# Side-chain chemistry in a minibinder for a DUF309 protein

How can a small protein cover exposed aromatic and aliphatic side chains while also satisfying the charges scattered among them? That was the problem posed by a largely helical site on a DUF309 domain-containing protein from an Omnitrophica bacterium. Structures and effects were all computed by structure prediction, and nothing was measured in a laboratory.

Target: MIDRRLKHGLELFNQGKFYECHEAIEGLWLETDDEYRDLYKGLIQAAAALHQLERGVLSGALSLYRTSTAYLRKYEPRMLGLNVEKLIQDMNHLFSPLAAKGIIKGGEGGSIKEAIQLEYRFQDAKKGRKA

Starting binder, 94 residues: SAREERRELRRAERELARRLDRFVRAVAEAGEEEAAALRRRGRRLYRKLIRLERAAIRSGLLSAEELERIWRLLERLSKVRMSMPGFTYYDDDD

Computed backbone of the complex, before any changes:
Amino acid sequence: MIDRRLKHGLELFNQGKFYECHEAIEGLWLETDDEYRDLYKGLIQAAAALHQLERGVLSGALSLYRTSTAYLRKYEPRMLGLNVEKLIQDMNHLFSPLAAKGIIKGGEGGSIKEAIQLEYRFQDAKKGRKA
Amino acid sequence: SAREERRELRRAERELARRLDRFVRAVAEAGEEEAAALRRRGRRLYRKLIRLERAAIRSGLLSAEELERIWRLLERLSKVRMSMPGFTYYDDDD
């Protein structure tokens, strides 16, 4: 059963609201069992990396990208309905050219959210909740 | 300035780390009569650490290693608070 705060954080991520995603999952991380704590830390860091990329803070974004994927790798290929393998692949694709050339235009959140969309499936949960 | 803000964030992290150490010790030594006061103290410390973490993320001024130190403080504080008698995530004192 997926915690509603995880679902909410993933929805915020896919809306390009990365700072808000970080806030939502941080609360979950600090109020729940340790079993998935490194998954939540990885997601917090991925969201923070994308937030800093949007702001043009490239060195911070790259640093958090590397640490986030290190945490997330433990949960490949899927965990709690989230396709972790795809998330890592998408992060690698987004950040690899940046690390080499600084070519990625970290424009507004719309362009980043088009490059990275989380794939997740919740058991017994209705998608989108008709928000 | 960015340099001043970074220095302030680093100073705040060190201060809160020391306060967390003192808090953990106080909890270990406390009897039941101190429990409510310590729960309140723990909640205030949690709010300060969260504010620090969020300021650091929003600004982008701290490295991932520095952020990891803040996250470890939050984890440690969270575990100590959850172990305290009468702890709830949603305290009614506000």
């Amino acid at each position: 059963m997926i915690d509603r705060r995880l679902k909410h954080g993933l929805e915020l991520f896919n809306q390009g609201k990365f700072y808000e995603c970080h806030e939502a999952i941080e609360g979950l991380w600090l109020e729940t069992d340790d079993e998935y704590r490194d998954l939540y830390k990885g997601l917090i860091q991925a969201a923070a990396a994308l937030h800093q990329l949007e702001r043009g803070v490239l060195s911070g974004a790259l640093s958090l990208y590397r640490t986030s994927t290190a945490y997330l790798r433990k949960y490949e290929p899927r965990m709690l309905g989230l396709n972790v393998e795809k998330l890592i692949q998408d992060m690698n694709h987004l950040f690899s050219p940046l690390a080499a050339k600084g070519i990625i235009k970290g424009g507004e959140g719309g362009s980043i959210k088009e490059a990275i969309q989380l794939e997740y499936r919740f058991q017994d949960a209705k998608k989108g909740r008709k928000a | 300035s960015a340099r001043e803000e970074r220095r302030e964030l680093r100073r705040a992290e060190r201060e809160l780390a020391r306060r967390l150490d003192r808090f953990v010790r106080a909890v270990a030594e406390a009897g039941e009569e101190e429990a409510a006061a310590l729960r309140r103290r723990g909640r205030r410390l949690y709010r300060k650490l969260i504010r620090l973490e969020r300021a650091a993320i929003r600004s982008g001024l701290l490295s991932a290693e520095e952020l990891e130190r803040i996250w470890r403080l939050l984890e440690r504080l969270s575990k100590v608070r959850m172990s305290m008698p009468g702890f709830t995530y949603y305290d009614d004192d506000d």

The binder's second helix lay along target Tyr19, His22, Glu23 and Glu26. Its third helix met target Trp29 and Leu30 and the basic pair Arg37 and Lys41. Each candidate carried two replacements and was compared with the incumbent, the best design so far.

## Glutamate 68 to histidine, tryptophan 71 to lysine

The predicted effect was strongly negative. Binder Glu68 had formed a salt bridge with target Lys41, while binder Trp71 had rested against target Trp29 and Gln45. No reliable pose emerged, perhaps because an ion pair and a broad aromatic surface were removed together.

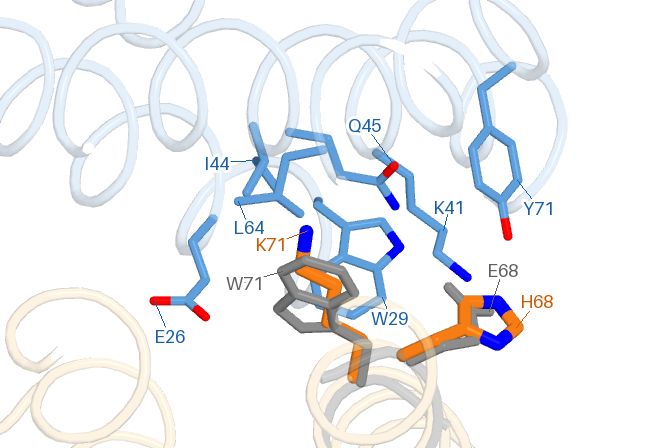
Tryptophan 71 to lysine and glutamate 68 to histidine, laid onto the earlier pose near target Trp29, Lys41 and Gln45, with old side chains gray, new ones orange and target residues blue. Here and below, any dashes link polar atoms that lie close in one sampled model; some don't hold up in repeat predictions, and the text doesn't count them.

## Glutamate 53 to aspartate, isoleucine 57 to lysine

This candidate was predicted to bind far more weakly. Binder Glu53 had hydrogen-bonded to target His22, and binder Ile57 had touched target Tyr19 and Ala48. The new complex could not be modelled with confidence. Aspartate may have been too short, or lysine's charge unwelcome against nonpolar neighbours.

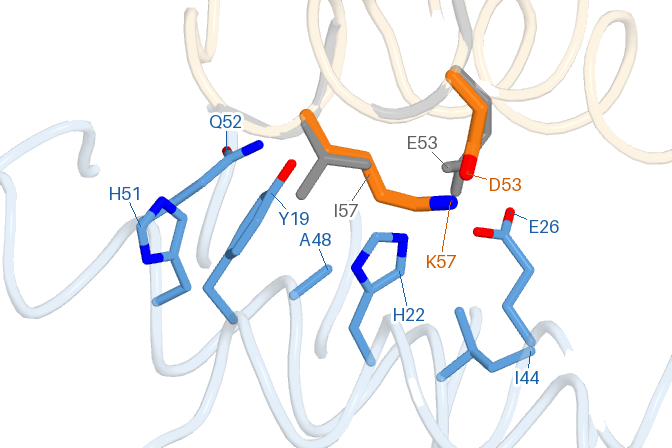
Isoleucine 57 to lysine and glutamate 53 to aspartate, laid onto the earlier pose near target Tyr19, His22 and Ala48.

## Arginine 58 to leucine, leucine 74 to tyrosine

The calculation heavily disfavored this pair. In the second helix, Arg58 had lain against target Tyr19, and in the third, Leu74 had met target Leu30. The candidate's placement was uncertain, so neither the lost charge nor the bulky phenol could be singled out.

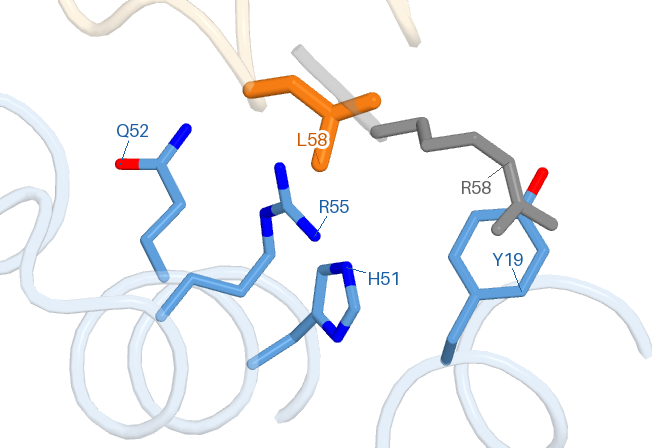
Arginine 58 to leucine, near target Tyr19, His51 and Arg55.

## Arginine 58 to valine, leucine 74 to phenylalanine

These replacements were predicted to impair binding severely. Binder Phe74 reached target Trp29 as well as Leu30, but Val58 kept only a backbone hydrogen bond to target Arg55, leaving Tyr19. Binder Arg54 also lost its salt bridge to target Glu26. The added aromatic contact apparently could not offset losses along the second helix.

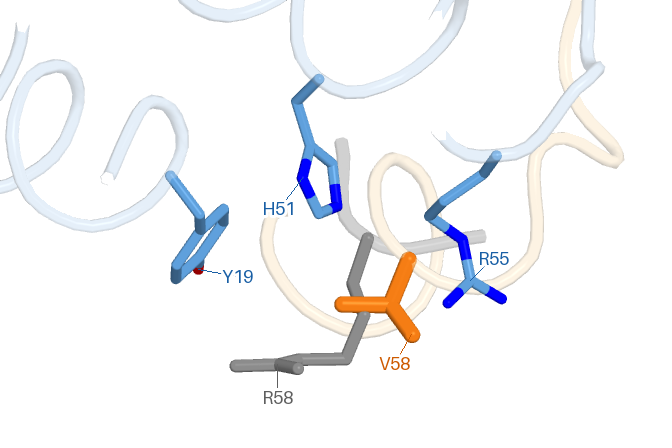
Arginine 58 to valine, beside target Tyr19, His51 and Arg55.

## Isoleucine 57 to serine, lysine 79 to arginine

Here the predicted effect was negative. Binder Ser57 gave up isoleucine's packing on target Tyr19 and Ala48 for a backbone hydrogen bond to Gln52. Third-helix Lys79 had had no steady partner, whereas Arg79 brought positive charge close to target Arg37. Lost nonpolar contact and repulsion were both plausible costs.

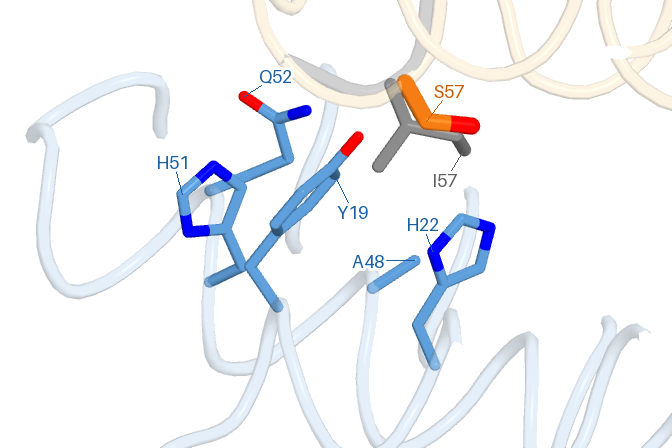
Isoleucine 57 to serine, among target Tyr19, Ala48 and Gln52.

## Isoleucine 57 to valine, lysine 79 to aspartate

This candidate was predicted to bind more tightly and became the incumbent. Binder Val57 packed against target Tyr19 and His22, and its backbone hydrogen-bonded to His51 and Gln52. Binder Asp79 formed a salt bridge with target Arg37. A smaller nonpolar group may have let the helix settle closer while the acid supplied a complementary charge, but their contributions were not separated.

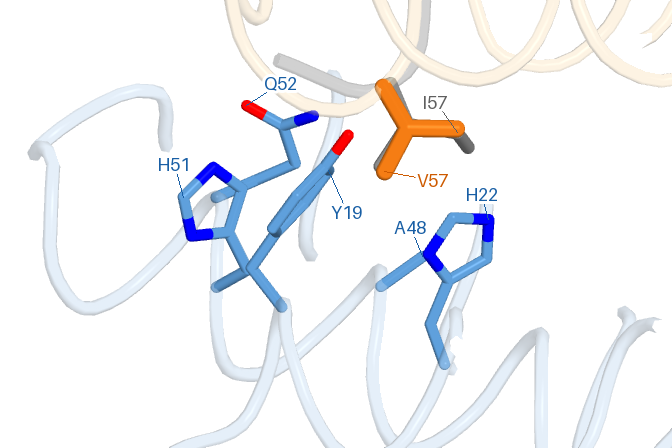
Isoleucine 57 to valine, among target Tyr19, His22, His51 and Gln52.

## Arginine 54 to lysine, glutamate 75 to valine

A large negative effect was predicted. Binder Arg54 had paired with target Glu23 and Glu26, while Glu75 had paired with target Arg37 and Lys41 and hydrogen-bonded to Trp29. No dependable pose was found. Lysine kept the charge but lacked arginine's broad hydrogen-bonding group, and valine could replace none of glutamate's polar interactions.

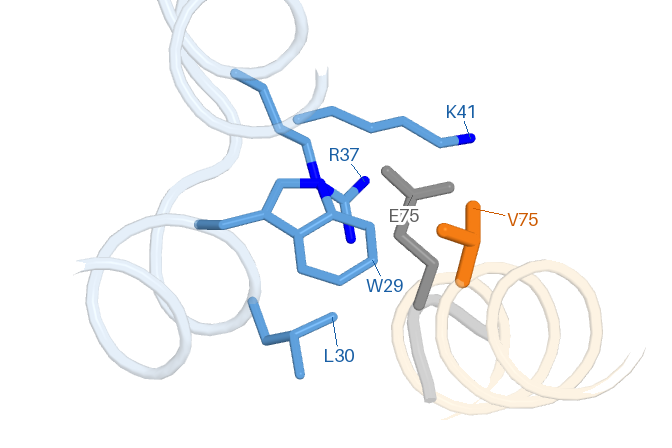
Glutamate 75 to valine, near target Trp29, Arg37 and Lys41.

## Glutamate 68 to proline, leucine 74 to asparagine

The calculation strongly disfavored these replacements and left the pose unresolved. In the incumbent, Glu68 had hydrogen-bonded to target Gln45, and Leu74 had touched target Leu30. Proline, lacking a backbone amide hydrogen, may have disrupted the third helix, while asparagine offered a polar group to a nonpolar partner.

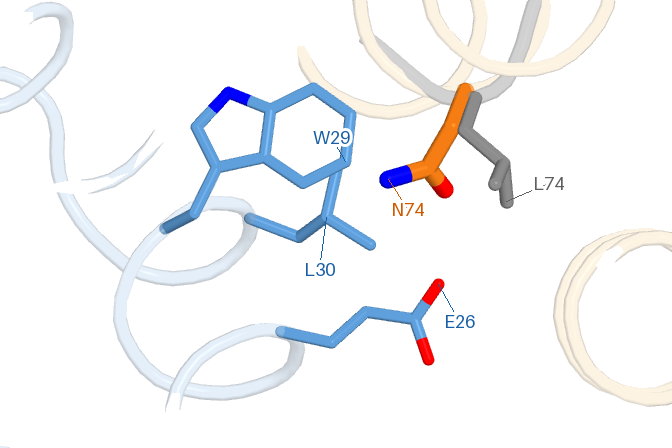
Leucine 74 to asparagine, laid onto the earlier pose near target Trp29 and Leu30.

## Isoleucine 50 to tryptophan, glutamate 75 to leucine

Binding was predicted to be much weaker. Second-helix Ile50 had rested on target Glu26, where tryptophan may have been too large. Leucine, like valine before it, removed the binder's carboxylate from target Arg37 and Lys41. Again no trustworthy pose resulted, which suggested, without isolating it, a need for that acid.

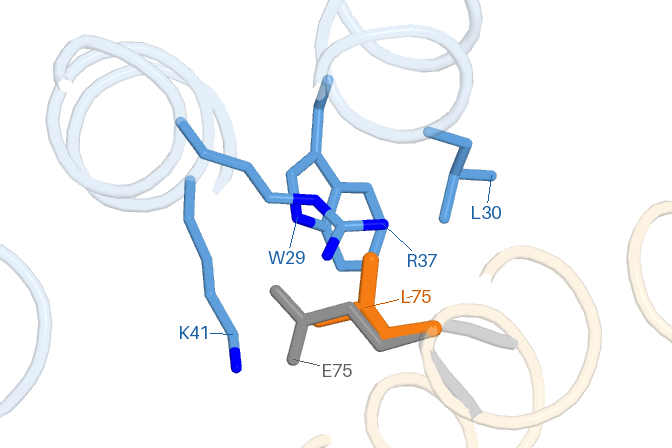
Glutamate 75 to leucine, laid onto the earlier pose near target Trp29, Arg37 and Lys41.

## Valine 57 to isoleucine, leucine 74 to isoleucine

This pair was predicted to impair binding greatly. Binder Ile57 still touched target Tyr19 and His22, and Ile74 still touched target Leu30, although the binder's backbone bonds from position 57 to target Gln52 and from position 58 to target His51 disappeared. Such modest changes did not readily explain so large an effect.

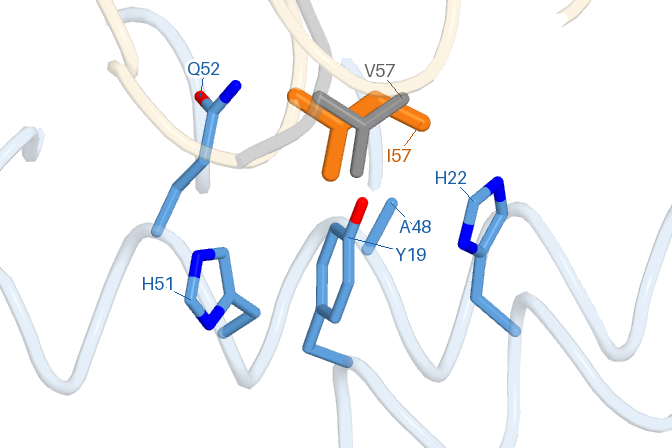
Valine 57 to isoleucine, among target Tyr19, His22, His51 and Gln52.

## Alanine 64 to methionine, tryptophan 71 to glutamate

The predicted effect was sharply negative. At the start of the third helix, Ala64 had fitted against target Ser63 and Leu64, and further along, Trp71 had spanned target Trp29, Gln45 and Leu64. The binder shifted, and neither new residue held a steady contact. Crowding by methionine or loss of the indole could have displaced it.

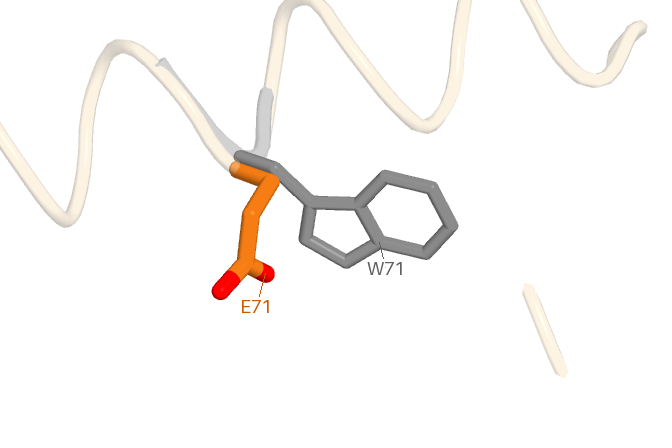
Tryptophan 71 to glutamate, with the old binder laid onto the new pose.

## Glutamate 53 to glutamine, glutamate 68 to lysine

The predicted effect was about neutral, and the incumbent stayed. Binder Gln53 kept the hydrogen bond to target His22 and added one to Glu26, previously a nearby like charge. Binder Lys68 left target Gln45 for a hydrogen bond to Ser63 and packing on Leu64 and Thr67. Either both replacements were tolerated or their effects cancelled.

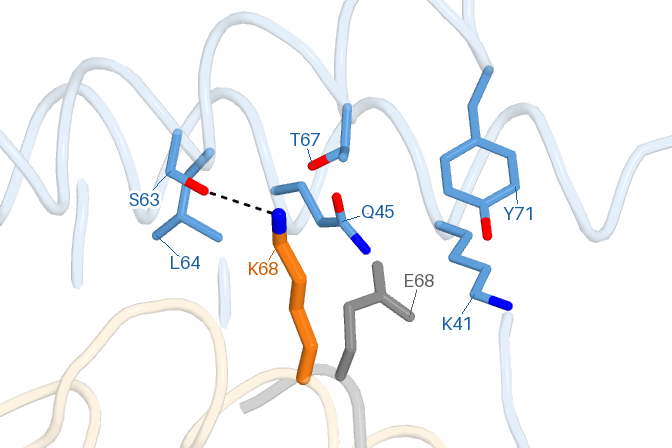
Glutamate 68 to lysine, near target Gln45, Ser63, Leu64 and Thr67.

## Glutamate 68 to glutamine, methionine 84 to leucine

The calculation favored this candidate, which became the incumbent. Binder Gln68 retained the hydrogen bond to target Gln45 and gained another to Thr67, perhaps because an amide can both donate and accept. Binder Trp71 also reached target Ala48. Loop position 84 had no steady contact before or after, making glutamine the likelier contributor, though it was not tested alone.

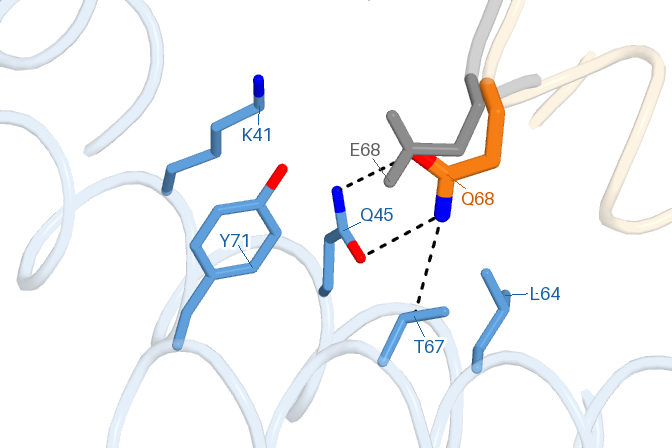
Glutamate 68 to glutamine, near target Lys41, Gln45 and Thr67.

## Arginine 58 to aspartate, leucine 74 to aspartate

Far weaker binding was predicted, with no credible pose. Binder Arg58 had both packed against and hydrogen-bonded to target Tyr19, and a short acid probably could not do the same. Binder Asp74 would have put a charge against target Leu30, where shedding its water would be costly.

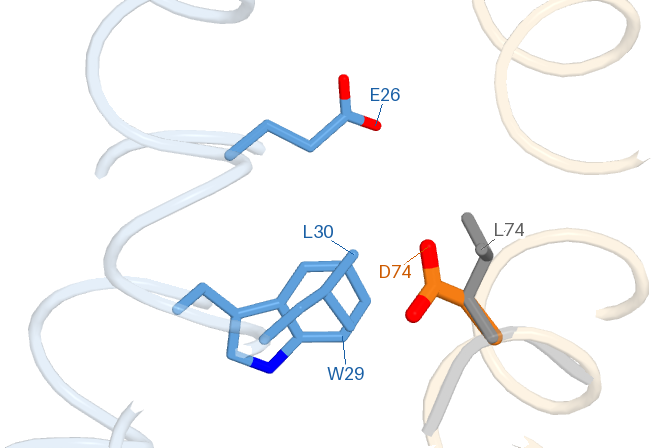
Leucine 74 to aspartate, laid onto the earlier pose near target Glu26, Trp29 and Leu30.

## Glutamine 68 to glutamate, arginine 81 to phenylalanine

These replacements were predicted to impair binding. The binder's restored Glu68 only grazed target Gln45 and Tyr71. Third-helix Arg81 had formed a salt bridge with target Asp33 and a hydrogen bond to the Leu30 backbone, whereas Phe81 found no lasting partner. Binder Glu75 also lost its bridge to target Arg37, so a thinner polar network was a plausible cause.

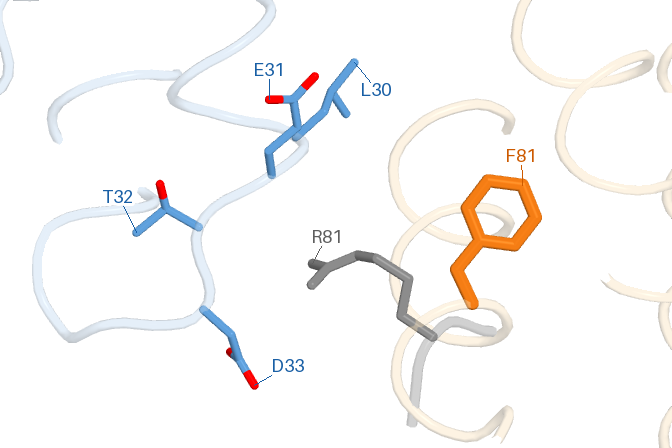
Arginine 81 to phenylalanine, beside target Leu30, Glu31 and Asp33.

## Glutamate 53 to histidine, arginine 58 to phenylalanine

The calculation disfavored this candidate by a wide margin. Binder His53 hydrogen-bonded to target His22 and Glu26, and Phe58 packed against target Tyr19, His22, Ala48 and His51. However, position 58 lost its hydrogen bond to target Tyr19, binder Val57 lost contact with that ring, and binder Gln68 parted from target Gln45. The new rings may have gained contacts at the expense of the existing fit.

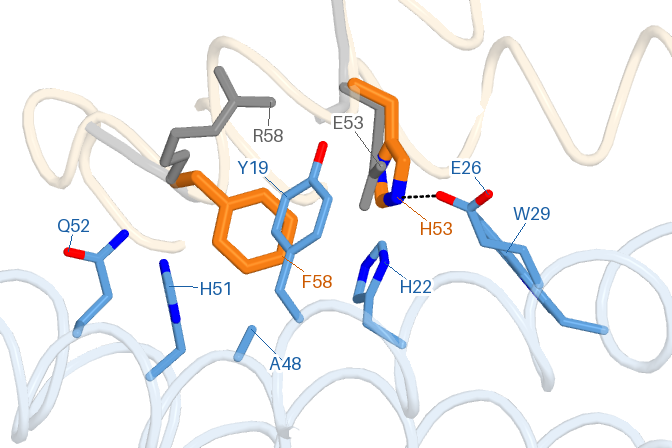
Arginine 58 to phenylalanine and glutamate 53 to histidine, with the old binder laid onto the new pose near target Tyr19, His22, Glu26 and His51.

## What the predictions favored

The best design carried four replacements: isoleucine 57 to valine, lysine 79 to aspartate, glutamate 68 to glutamine and methionine 84 to leucine. It was predicted to bind far more tightly than the starting binder, with a confidently modelled interface.

Final binder: SAREERRELRRAERELARRLDRFVRAVAEAGEEEAAALRRRGRRLYRKLIRLERAAVRSGLLSAEELQRIWRLLERLSDVRMSLPGFTYYDDDD

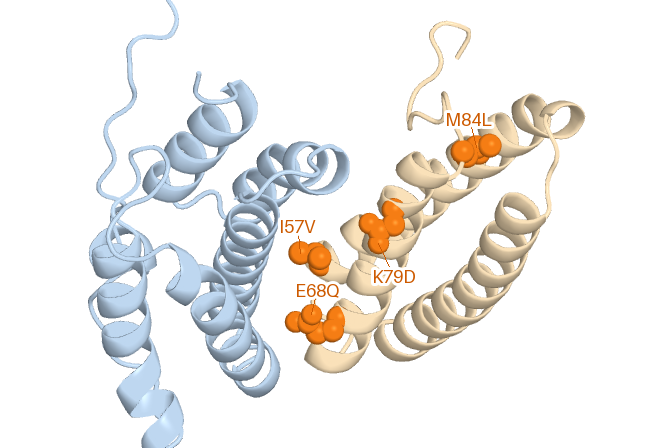
The final complex, with the target pale blue, the binder pale orange and side chains that differ from the start as orange spheres.

Because replacements came in pairs, each positional preference remained an inference. On the binder's second helix, the predictions favored a compact nonpolar Val57 against target Tyr19 and His22, with Arg58 beside Tyr19 and Arg54 facing the acidic Glu23 and Glu26.

On the third helix, they favored a broad Trp71 against target Trp29, Leu74 against target Leu30, and the amide of Gln68 between target Gln45 and Thr67. Charges were best matched locally: binder Glu75 and Asp79 toward the target's basic Arg37 and Lys41 patch, and binder Arg81 toward target Asp33.

The calculations argued against putting charge at binder positions 57, 71 or 74, or nonpolar groups in place of Arg58 and Glu75. Every candidate that altered binder Leu74 was strongly disfavored, even with isoleucine, and extra aromatic contacts did not pay where they came with the loss of established interactions.